The surface covered by this antibody Fv was built mostly from β-strands, where a tryptophan and tyrosines lay among charged side chains, with neighbouring loops completing the site. It belonged to a DUF3224 domain-containing protein from Archangium.

Target sequence: METTREVKAVFSISGWDEQPYAETDGVKLAKARYTKSYRGDLEGASVTESLMVYCTEGSATFVELERFEGRVLGRSGSFVIHSEGEYRAGFADSRGHIVPGTGTGELRTLTGETPYRAGHAPEHPVVFRLAFT

Starting design: VH: EVQLVQSGAEVKKPGESLKISCKGSGYISIFDFDGWVRQMPGKGLEWMGVIYIYDSDIRYSPSFQGQVTISADKSISTAYLQWSSLKASDTAMYYCARGGPGGSDDNIRHAMKVWGKGTTVTVSS VL: QSVLTQPPSASGTPGQRVTISCSGSSSNIGRFDVYWYQQLPGTAPKLFIYRNNNRLSGVPDRFSGSKSGTSASLAISGLRSEDEADYYCAAWDSSLDLWVFGTGTKVTVL

Computed backbone of the complex, before any changes:
Amino acid sequence: METTREVKAVFSISGWDEQPYAETDGVKLAKARYTKSYRGDLEGASVTESLMVYCTEGSATFVELERFEGRVLGRSGSFVIHSEGEYRAGFADSRGHIVPGTGTGELRTLTGETPYRAGHAPEHPVVFRLAFT
Amino acid sequence: EVQLVQSGAEVKKPGESLKISCKGSGYISIFDFDGWVRQMPGKGLEWMGVIYIYDSDIRYSPSFQGQVTISADKSISTAYLQWSSLKASDTAMYYCARGGPGGSDDNIRHAMKVWGKGTTVTVSS
Amino acid sequence: QSVLTQPPSASGTPGQRVTISCSGSSSNIGRFDVYWYQQLPGTAPKLFIYRNNNRLSGVPDRFSGSKSGTSASLAISGLRSEDEADYYCAAWDSSLDLWVFGTGTKVTVL
């Protein structure tokens, strides 16, 4: 029986490349590509592709695919996270999960949930709930 | 290219109000911010506060909380710094600066890459 | 006030190496990257070193940054008269949830 574990890490964002592609009456659509560097129980880097909507009154929503490469609890491999969330009042709240069938190497059986909250500080702590099945 | 154009020098008396401006351009993401920095004559740089341009999230240095008001008008791409009642000790140079991804290939999200030329404020009787 | 501490001055003759220290704490330099600003006389500051040791375009390679523990350092090798300026370190501080500047170092070329 696989046991879900809390997997604790910190990430920072770099390489943010965002391109708006539509705007009507203050509603803006953009796509972004960016990287994360993880340290802690995740050790590695990821690249994220994001679709964003900038809403009126200063909020935004996003959907993302993130491909991680590195180590999780010392096991090497890669996987894809599918996530969505909102930006409001200085914070992004993200809800995500590891996409079944995307794990490679020692991470082939990795599953779980990847929530986080990110503000304007340079580093963002996360606690993922992951399992090897 | 992003440029920040600050309003002209000000000569004021103690007790008067003042609002100085910083007009900018460029793409505005959720990470872009305008910051205000004070430099008293012959002294170093002091961080006053920031406004994150898209959602108007404002952060003040503790020394400046309640002493100044930071604001912006996105429709004219302008940030503001304002005093309700000036003191002689407010005599200084005031810089605005922009940080965030701003279309830079360096993606310097957490620093101020673009600076205005400054606004000199002189407060004396 | 929570600030990053720098020596008030540093000096050297042309060609010498000058090092500027920047002392912080676990709430700033101990956790977060360091940035360096140069302010030439009579001008606005400009960012010239980002994320500890990366030079912006146009910054000479005789400038180098480093960080260890809760301290950072800016080195100028091969000092030139145009390097005479004020230099400020900066970092995020988690206790303040805000940016902090160093106290500044005036570099004089003798």

All structures and binding outcomes here were computed by a predictive model, and none was measured experimentally. HC and LC mark the antibody's heavy and light chains, each numbered sequentially; residues without either label belong to the target.

## Round 1

HC Ile30Asn replaced a CDR-H1 residue that lay against Tyr54 and Tyr87 and hydrogen-bonded to Tyr54 through its backbone. Predicted affinity decreased, and the starting design remained the baseline. Asparagine kept only the packing against Tyr54, the pose shifted, and HC Tyr27 lost Glu18 and Pro20. A hydrophobic side chain probably suited the aromatic patch better than an amide did.

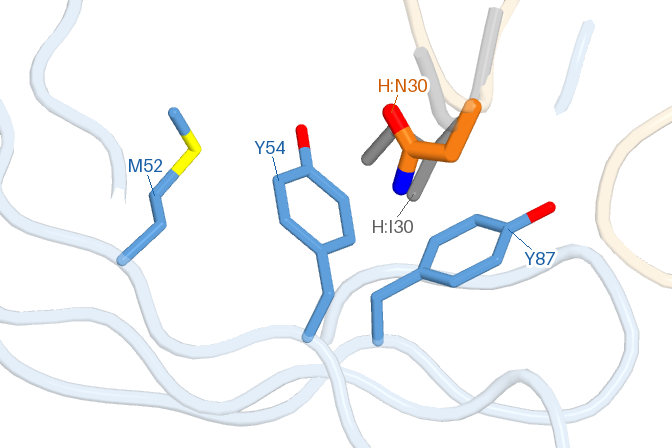
HC Ile30Asn beside Met52, Tyr54 and Tyr87, with the old side chain gray, the new one orange and target residues blue. Dashes in these pictures mark polar contacts in a single prediction; some don't hold up in repeat predictions, and the text doesn't count them.

## Round 2

In CDR-H2, HC Tyr52His exchanged the ring resting against His120. The edit was predicted to be neutral and was not kept. Histidine preserved the packing and added a hydrogen bond to His120, as did HC Asp57. One flat ring could apparently stand in for another, with no net gain from the polar contacts.

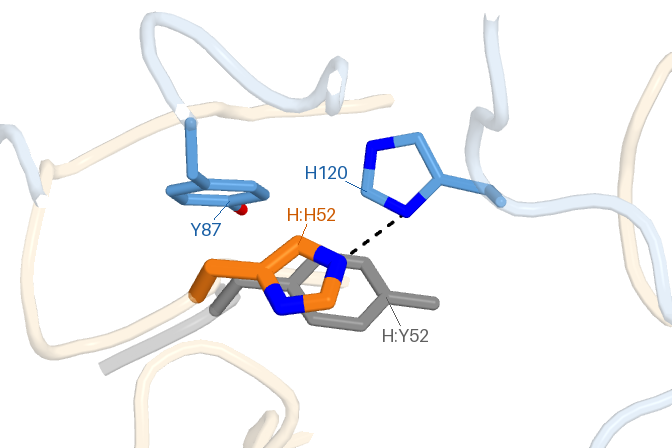
HC Tyr52His with Tyr87 and His120.

## Round 3

LC Arg31Asn altered a CDR-L1 residue that only grazed Arg39 and Glu123. The variant came out far behind in the prediction and was dropped. Asparagine still brushed Glu123. Losing a positive charge near that glutamate may have mattered, but such faint contacts did not explain so large an effect.

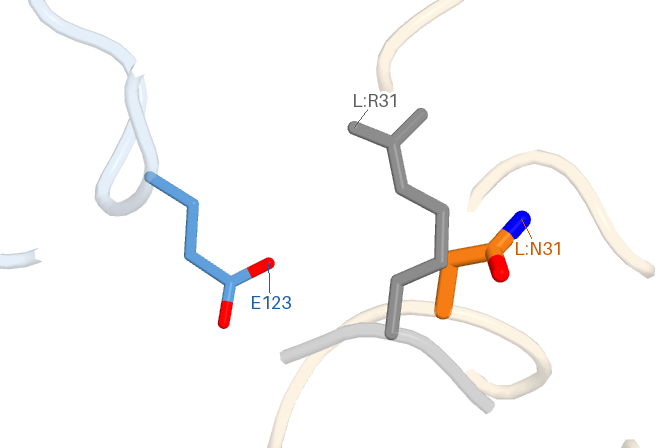
LC Arg31Asn near Glu123.

## Round 4

HC Arg59Gln removed a CDR-H2 charge in marginal contact with His120. Predicted affinity was essentially unchanged, and the baseline stood. Glutamine was just as peripheral, suggesting that little depended on this charge.

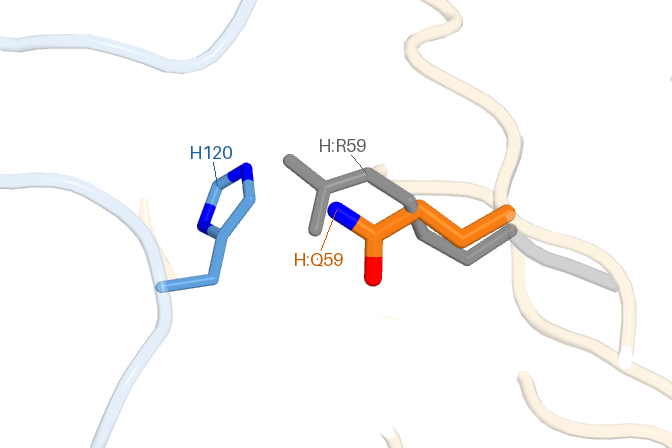
HC Arg59Gln near His120.

## Round 5

HC Arg109Ile changed a CDR-H3 residue that scarcely reached Ile13. Predicted affinity increased, and the variant became the baseline. Isoleucine settled against Ile13 and Trp16, a nonpolar patch that probably accommodated a branched hydrocarbon more readily than a long, charged side chain.

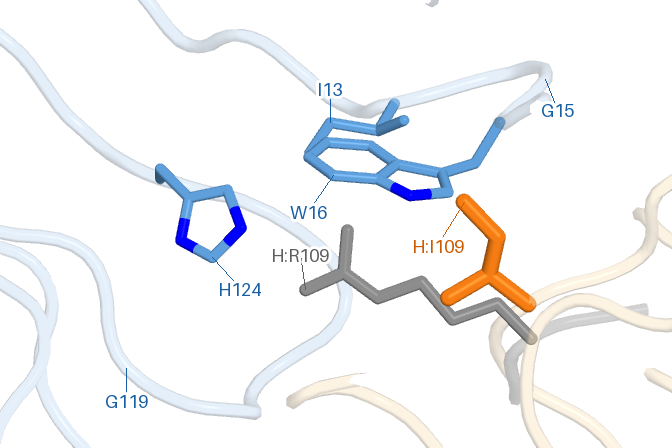
HC Arg109Ile among Ile13, Gly15 and Trp16.

## Round 6

HC Tyr52Ile put an aliphatic side chain in place of the ring against His120. This design was predicted to bind more weakly and was set aside. Isoleucine still touched His120, so hydrophobic contact alone seemed insufficient; the flat face shared by tyrosine and histidine may have fitted better.

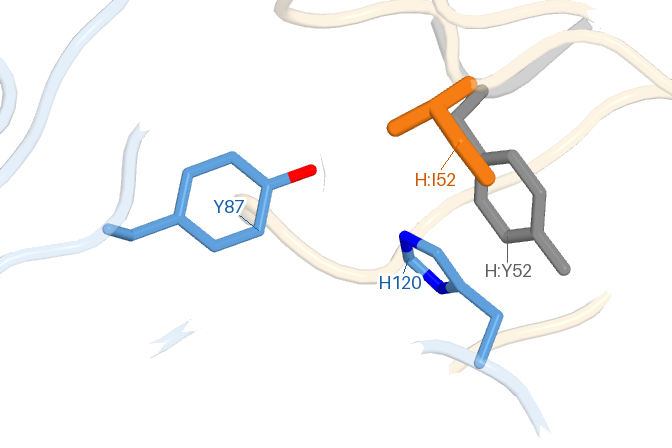
HC Tyr52Ile beside Tyr87 and His120.

## Round 7

HC Tyr52Ser traded the same ring on His120 for a small polar group. The edit was predicted to be deleterious, and tyrosine stayed. Serine hydrogen-bonded to Tyr87 but gave up His120, while the backbones of HC Ile28 and HC Ile30 lost their bonds to Lys28 and Tyr54. New polar contacts apparently could not repay those losses.

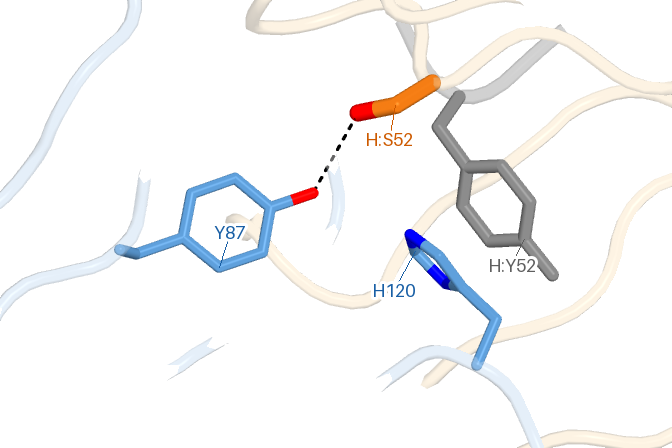
HC Tyr52Ser with Tyr87 and His120.

## Round 8

HC Asp106Lys reversed the charge of a CDR-H3 residue that had no persistent contact with the target. It came out ahead in the prediction and joined the baseline. Lysine lay against Asp17 and formed a salt bridge with it, while its backbone hydrogen-bonded to that of Trp16. The reversal plausibly helped the loop approach this acidic strand.

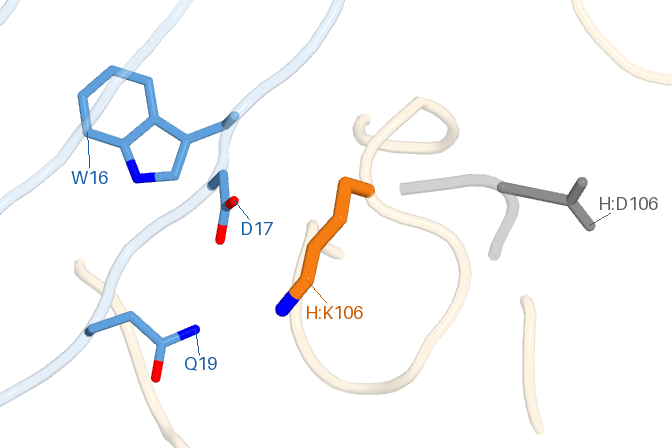
HC Asp106Lys near Trp16, Asp17 and Gln19, with the earlier binder superimposed on the new pose.

## Round 9

HC Asp57Tyr/Gly103Lys changed a CDR-H2 aspartate that skimmed Gly90 and His120 and a CDR-H3 glycine with no stable target contact. The resulting design was predicted to bind more tightly, and both edits were carried forward.

HC Tyr57 spread across Ala89, Gly90, Phe91 and His120. HC Lys103 met Pro20 and paired backbone to backbone with Glu18. Nearby, HC Ser104 engaged Asp17 and HC Asp105 bonded to the Trp16 backbone, taking over from HC Lys106, which lost its salt bridge. Broader aromatic packing, strand pairing or both could have been responsible, since neither edit was made alone.

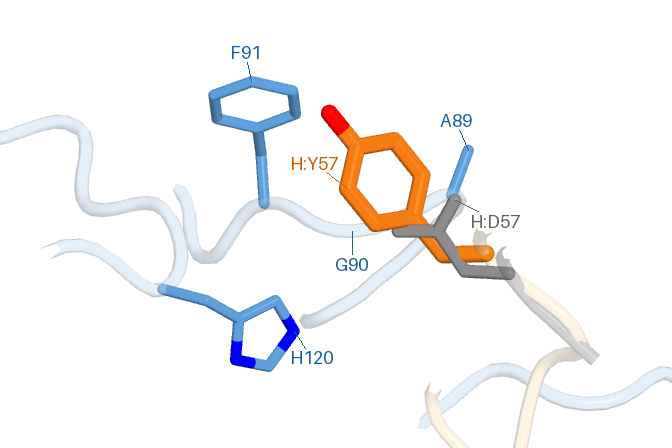
HC Asp57Tyr with Ala89, Gly90, Phe91 and His120.

## Round 10

HC Phe31Ser removed a CDR-H1 ring that leaned on Ile13 and Trp16. Predicted affinity decreased, so phenylalanine was retained. Serine made only a glancing contact with His120, and HC Tyr27 lost Glu18 and Pro20. Serine was probably too small and polar to cover the hydrophobic patch.

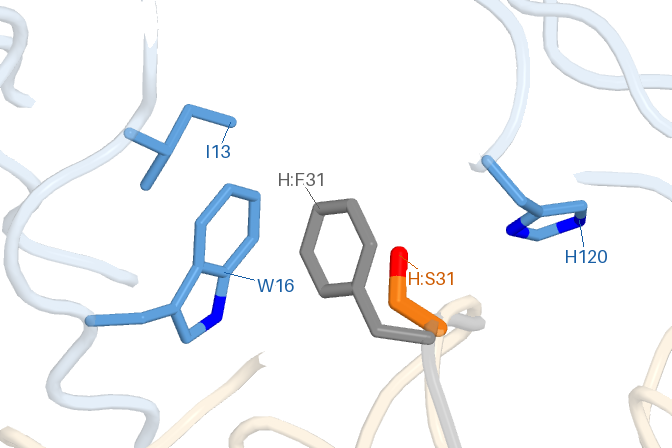
HC Phe31Ser with Ile13, Trp16 and His120.

## Round 11

HC Lys103Arg/Asp105Ile replaced the residues paired with the backbones of Glu18 and Trp16, the first of which also touched Pro20. The pair came out behind in the prediction and was discarded. Arginine made no lasting contact, isoleucine merely brushed Gly15 and Trp16, and HC Ser104 released Asp17. The loop seemed to have loosened from the strand, though neither edit could be blamed individually.

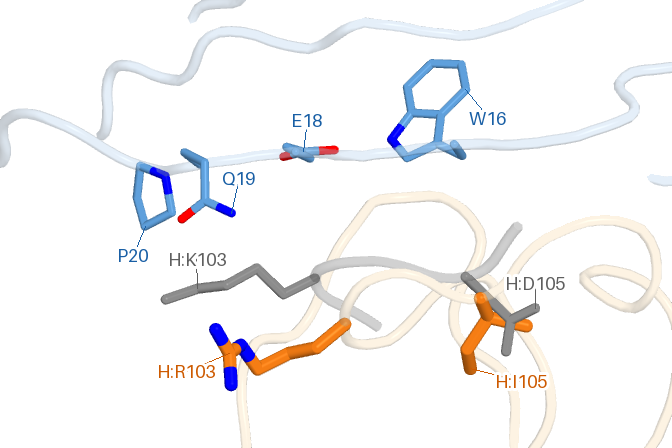
HC Lys103Arg/Asp105Ile alongside Trp16, Glu18, Gln19 and Pro20.

## Round 12

HC Lys103Asn changed only the residue contacting Glu18 and Pro20. It came out level in the prediction, leaving the baseline in place. Asparagine had no regular partner, and HC Ser104 and HC Asp105 lost theirs, but HC Lys106 returned to Trp16 and Asp17. This alternative hold on the strand may have compensated.

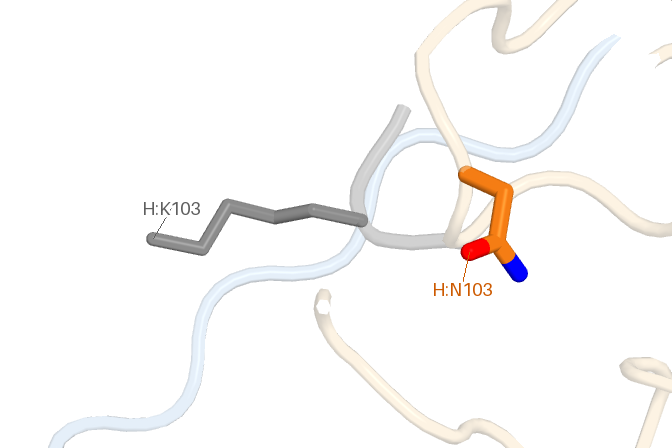
HC Lys103Asn, with the earlier binder superimposed on the new pose.

## Round 13

LC Phe32Tyr added a hydroxyl to the CDR-L1 ring lying against Pro122 and Glu123. Predicted affinity hardly moved, and the edit was not adopted. Tyrosine covered the same residues, so the hydroxyl appeared to offer little. Elsewhere, HC Ser104 lost its hydrogen bond to Asp17.

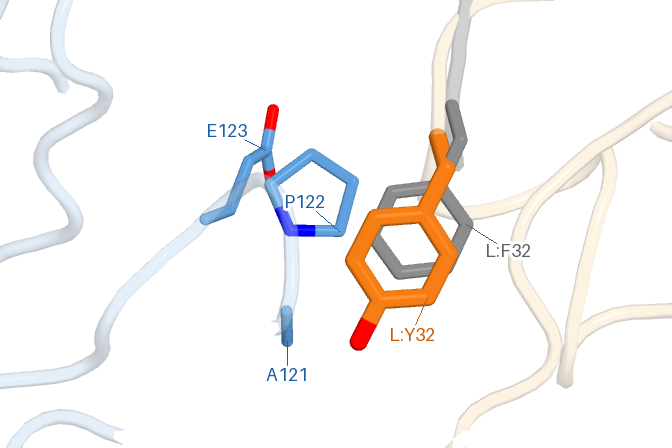
LC Phe32Tyr beside Ala121, Pro122 and Glu123.

## Round 14

HC Tyr52Asn substituted a short amide for the ring on His120. The variant was predicted to bind far more weakly and was rejected. Like serine, asparagine bonded to Tyr87 and left His120; CDR-H3 also lost its backbone bonds to Trp16 and Glu18. Of the replacements tried here, only histidine had preserved predicted affinity, pointing to a preference for an aromatic ring.

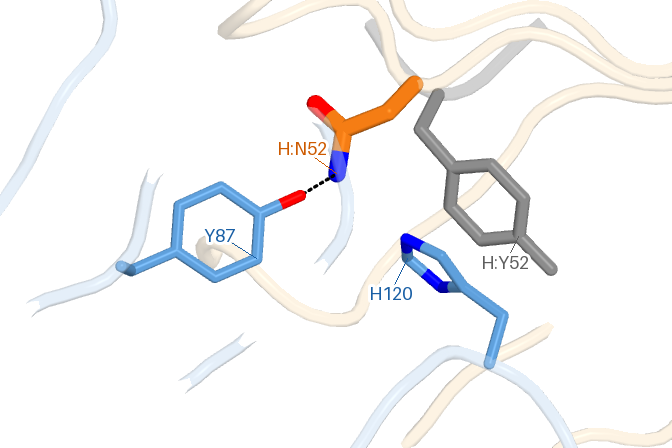
HC Tyr52Asn with Tyr87 and His120.

## Round 15

HC Ser29Pro altered a CDR-H1 residue in light contact with Trp16, Glu18 and Tyr54. It was predicted to be deleterious and went no further. Proline stayed on the fringe, but HC Tyr27 lost Lys28 and HC Lys103 its bond to Glu18, although HC Lys106 regained Trp16 and Asp17. Proline's restricted backbone may have disturbed the seating of the loops.

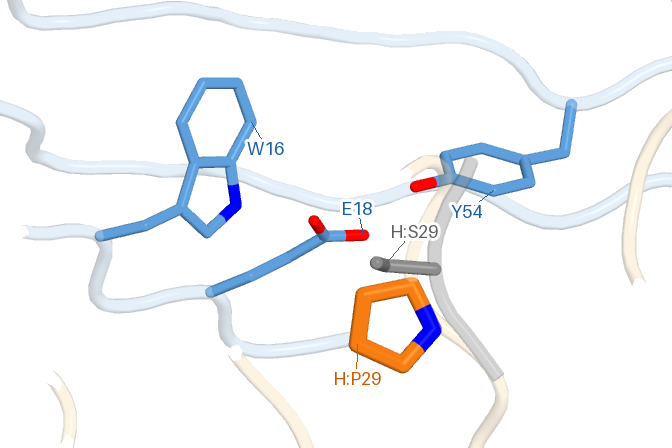
HC Ser29Pro near Trp16, Glu18 and Tyr54.

## Round 16

HC Lys106Asp restored the original residue where lysine now only skirted Ser14 and Gly15. The reversion was predicted to be neutral, and the baseline kept lysine. Aspartate found no consistent partner, and some contacts elsewhere lapsed, including that of HC Phe31 with Ile13. Lysine's earlier advantage had probably faded once its neighbours took over the strand.

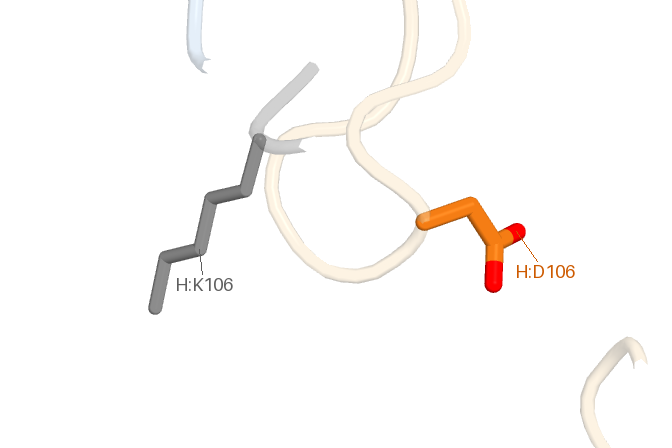
HC Lys106Asp, with the earlier binder superimposed on the new pose.

## Round 17

LC Phe32Ile exchanged the ring against Pro122 and Glu123 for a branched side chain. Predicted binding stayed about the same, and phenylalanine remained. Isoleucine touched the same residues, though LC Trp92 lost His120. This position seemed to accept nonpolar bulk whether or not it was aromatic.

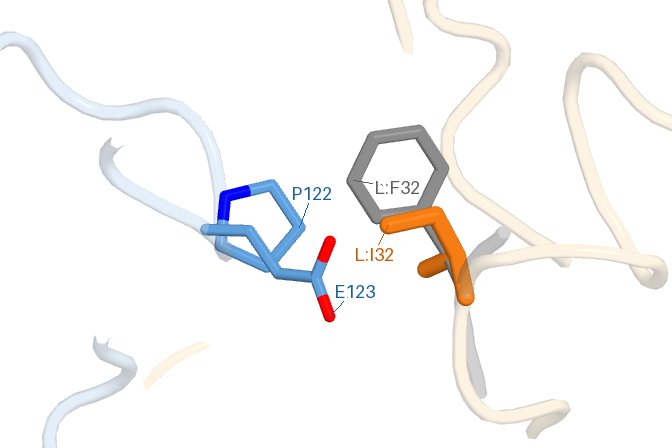
LC Phe32Ile beside Pro122 and Glu123.

## The final design

The best design carried HC Asp57Tyr/Gly103Lys/Asp106Lys/Arg109Ile with an unchanged LC. It came out far ahead of the start in the prediction, with a confidently modelled interface.

Final sequence: VH: EVQLVQSGAEVKKPGESLKISCKGSGYISIFDFDGWVRQMPGKGLEWMGVIYIYDSYIRYSPSFQGQVTISADKSISTAYLQWSSLKASDTAMYYCARGGPGKSDKNIIHAMKVWGKGTTVTVSS VL: QSVLTQPPSASGTPGQRVTISCSGSSSNIGRFDVYWYQQLPGTAPKLFIYRNNNRLSGVPDRFSGSKSGTSASLAISGLRSEDEADYYCAAWDSSLDLWVFGTGTKVTVL

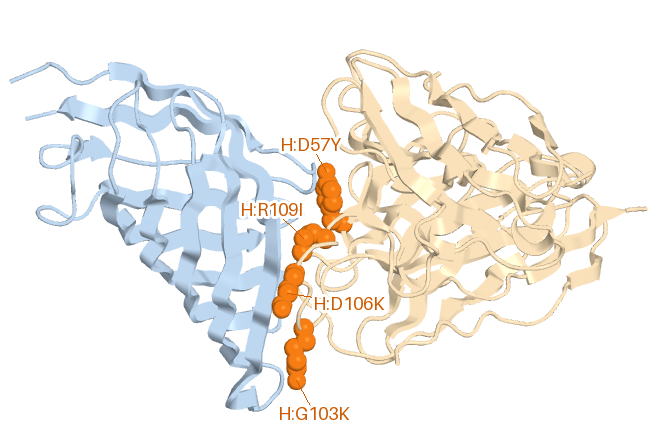
The whole complex, with the target pale blue, the binder pale orange and side chains differing from the start as orange spheres.

The predictions favored hydrophobic cover for the strands: HC Ile30 on Tyr54 and Tyr87, HC Phe31 on Ile13 and Trp16, and isoleucine over arginine at HC 109, which ended against Gly15. Around His120 they favored an aromatic ring at HC 52, and possibly at HC 57. HC Tyr27, HC Tyr54 and HC Asp55 supplied hydrogen bonds, and LC Trp92 covered His120 through Pro122, but these were never varied.

Along Trp16 to Glu18, the predictions appeared to favor backbone pairing with CDR-H3 more than any particular lysine. They tolerated glutamine at HC 59 and other bulky residues at LC 32. They disfavored small polar replacements at HC 30, 31 and 52, isoleucine at HC 52, proline at HC 29, asparagine in place of LC Arg31, and edits that detached CDR-H3 from the strand without providing another hold.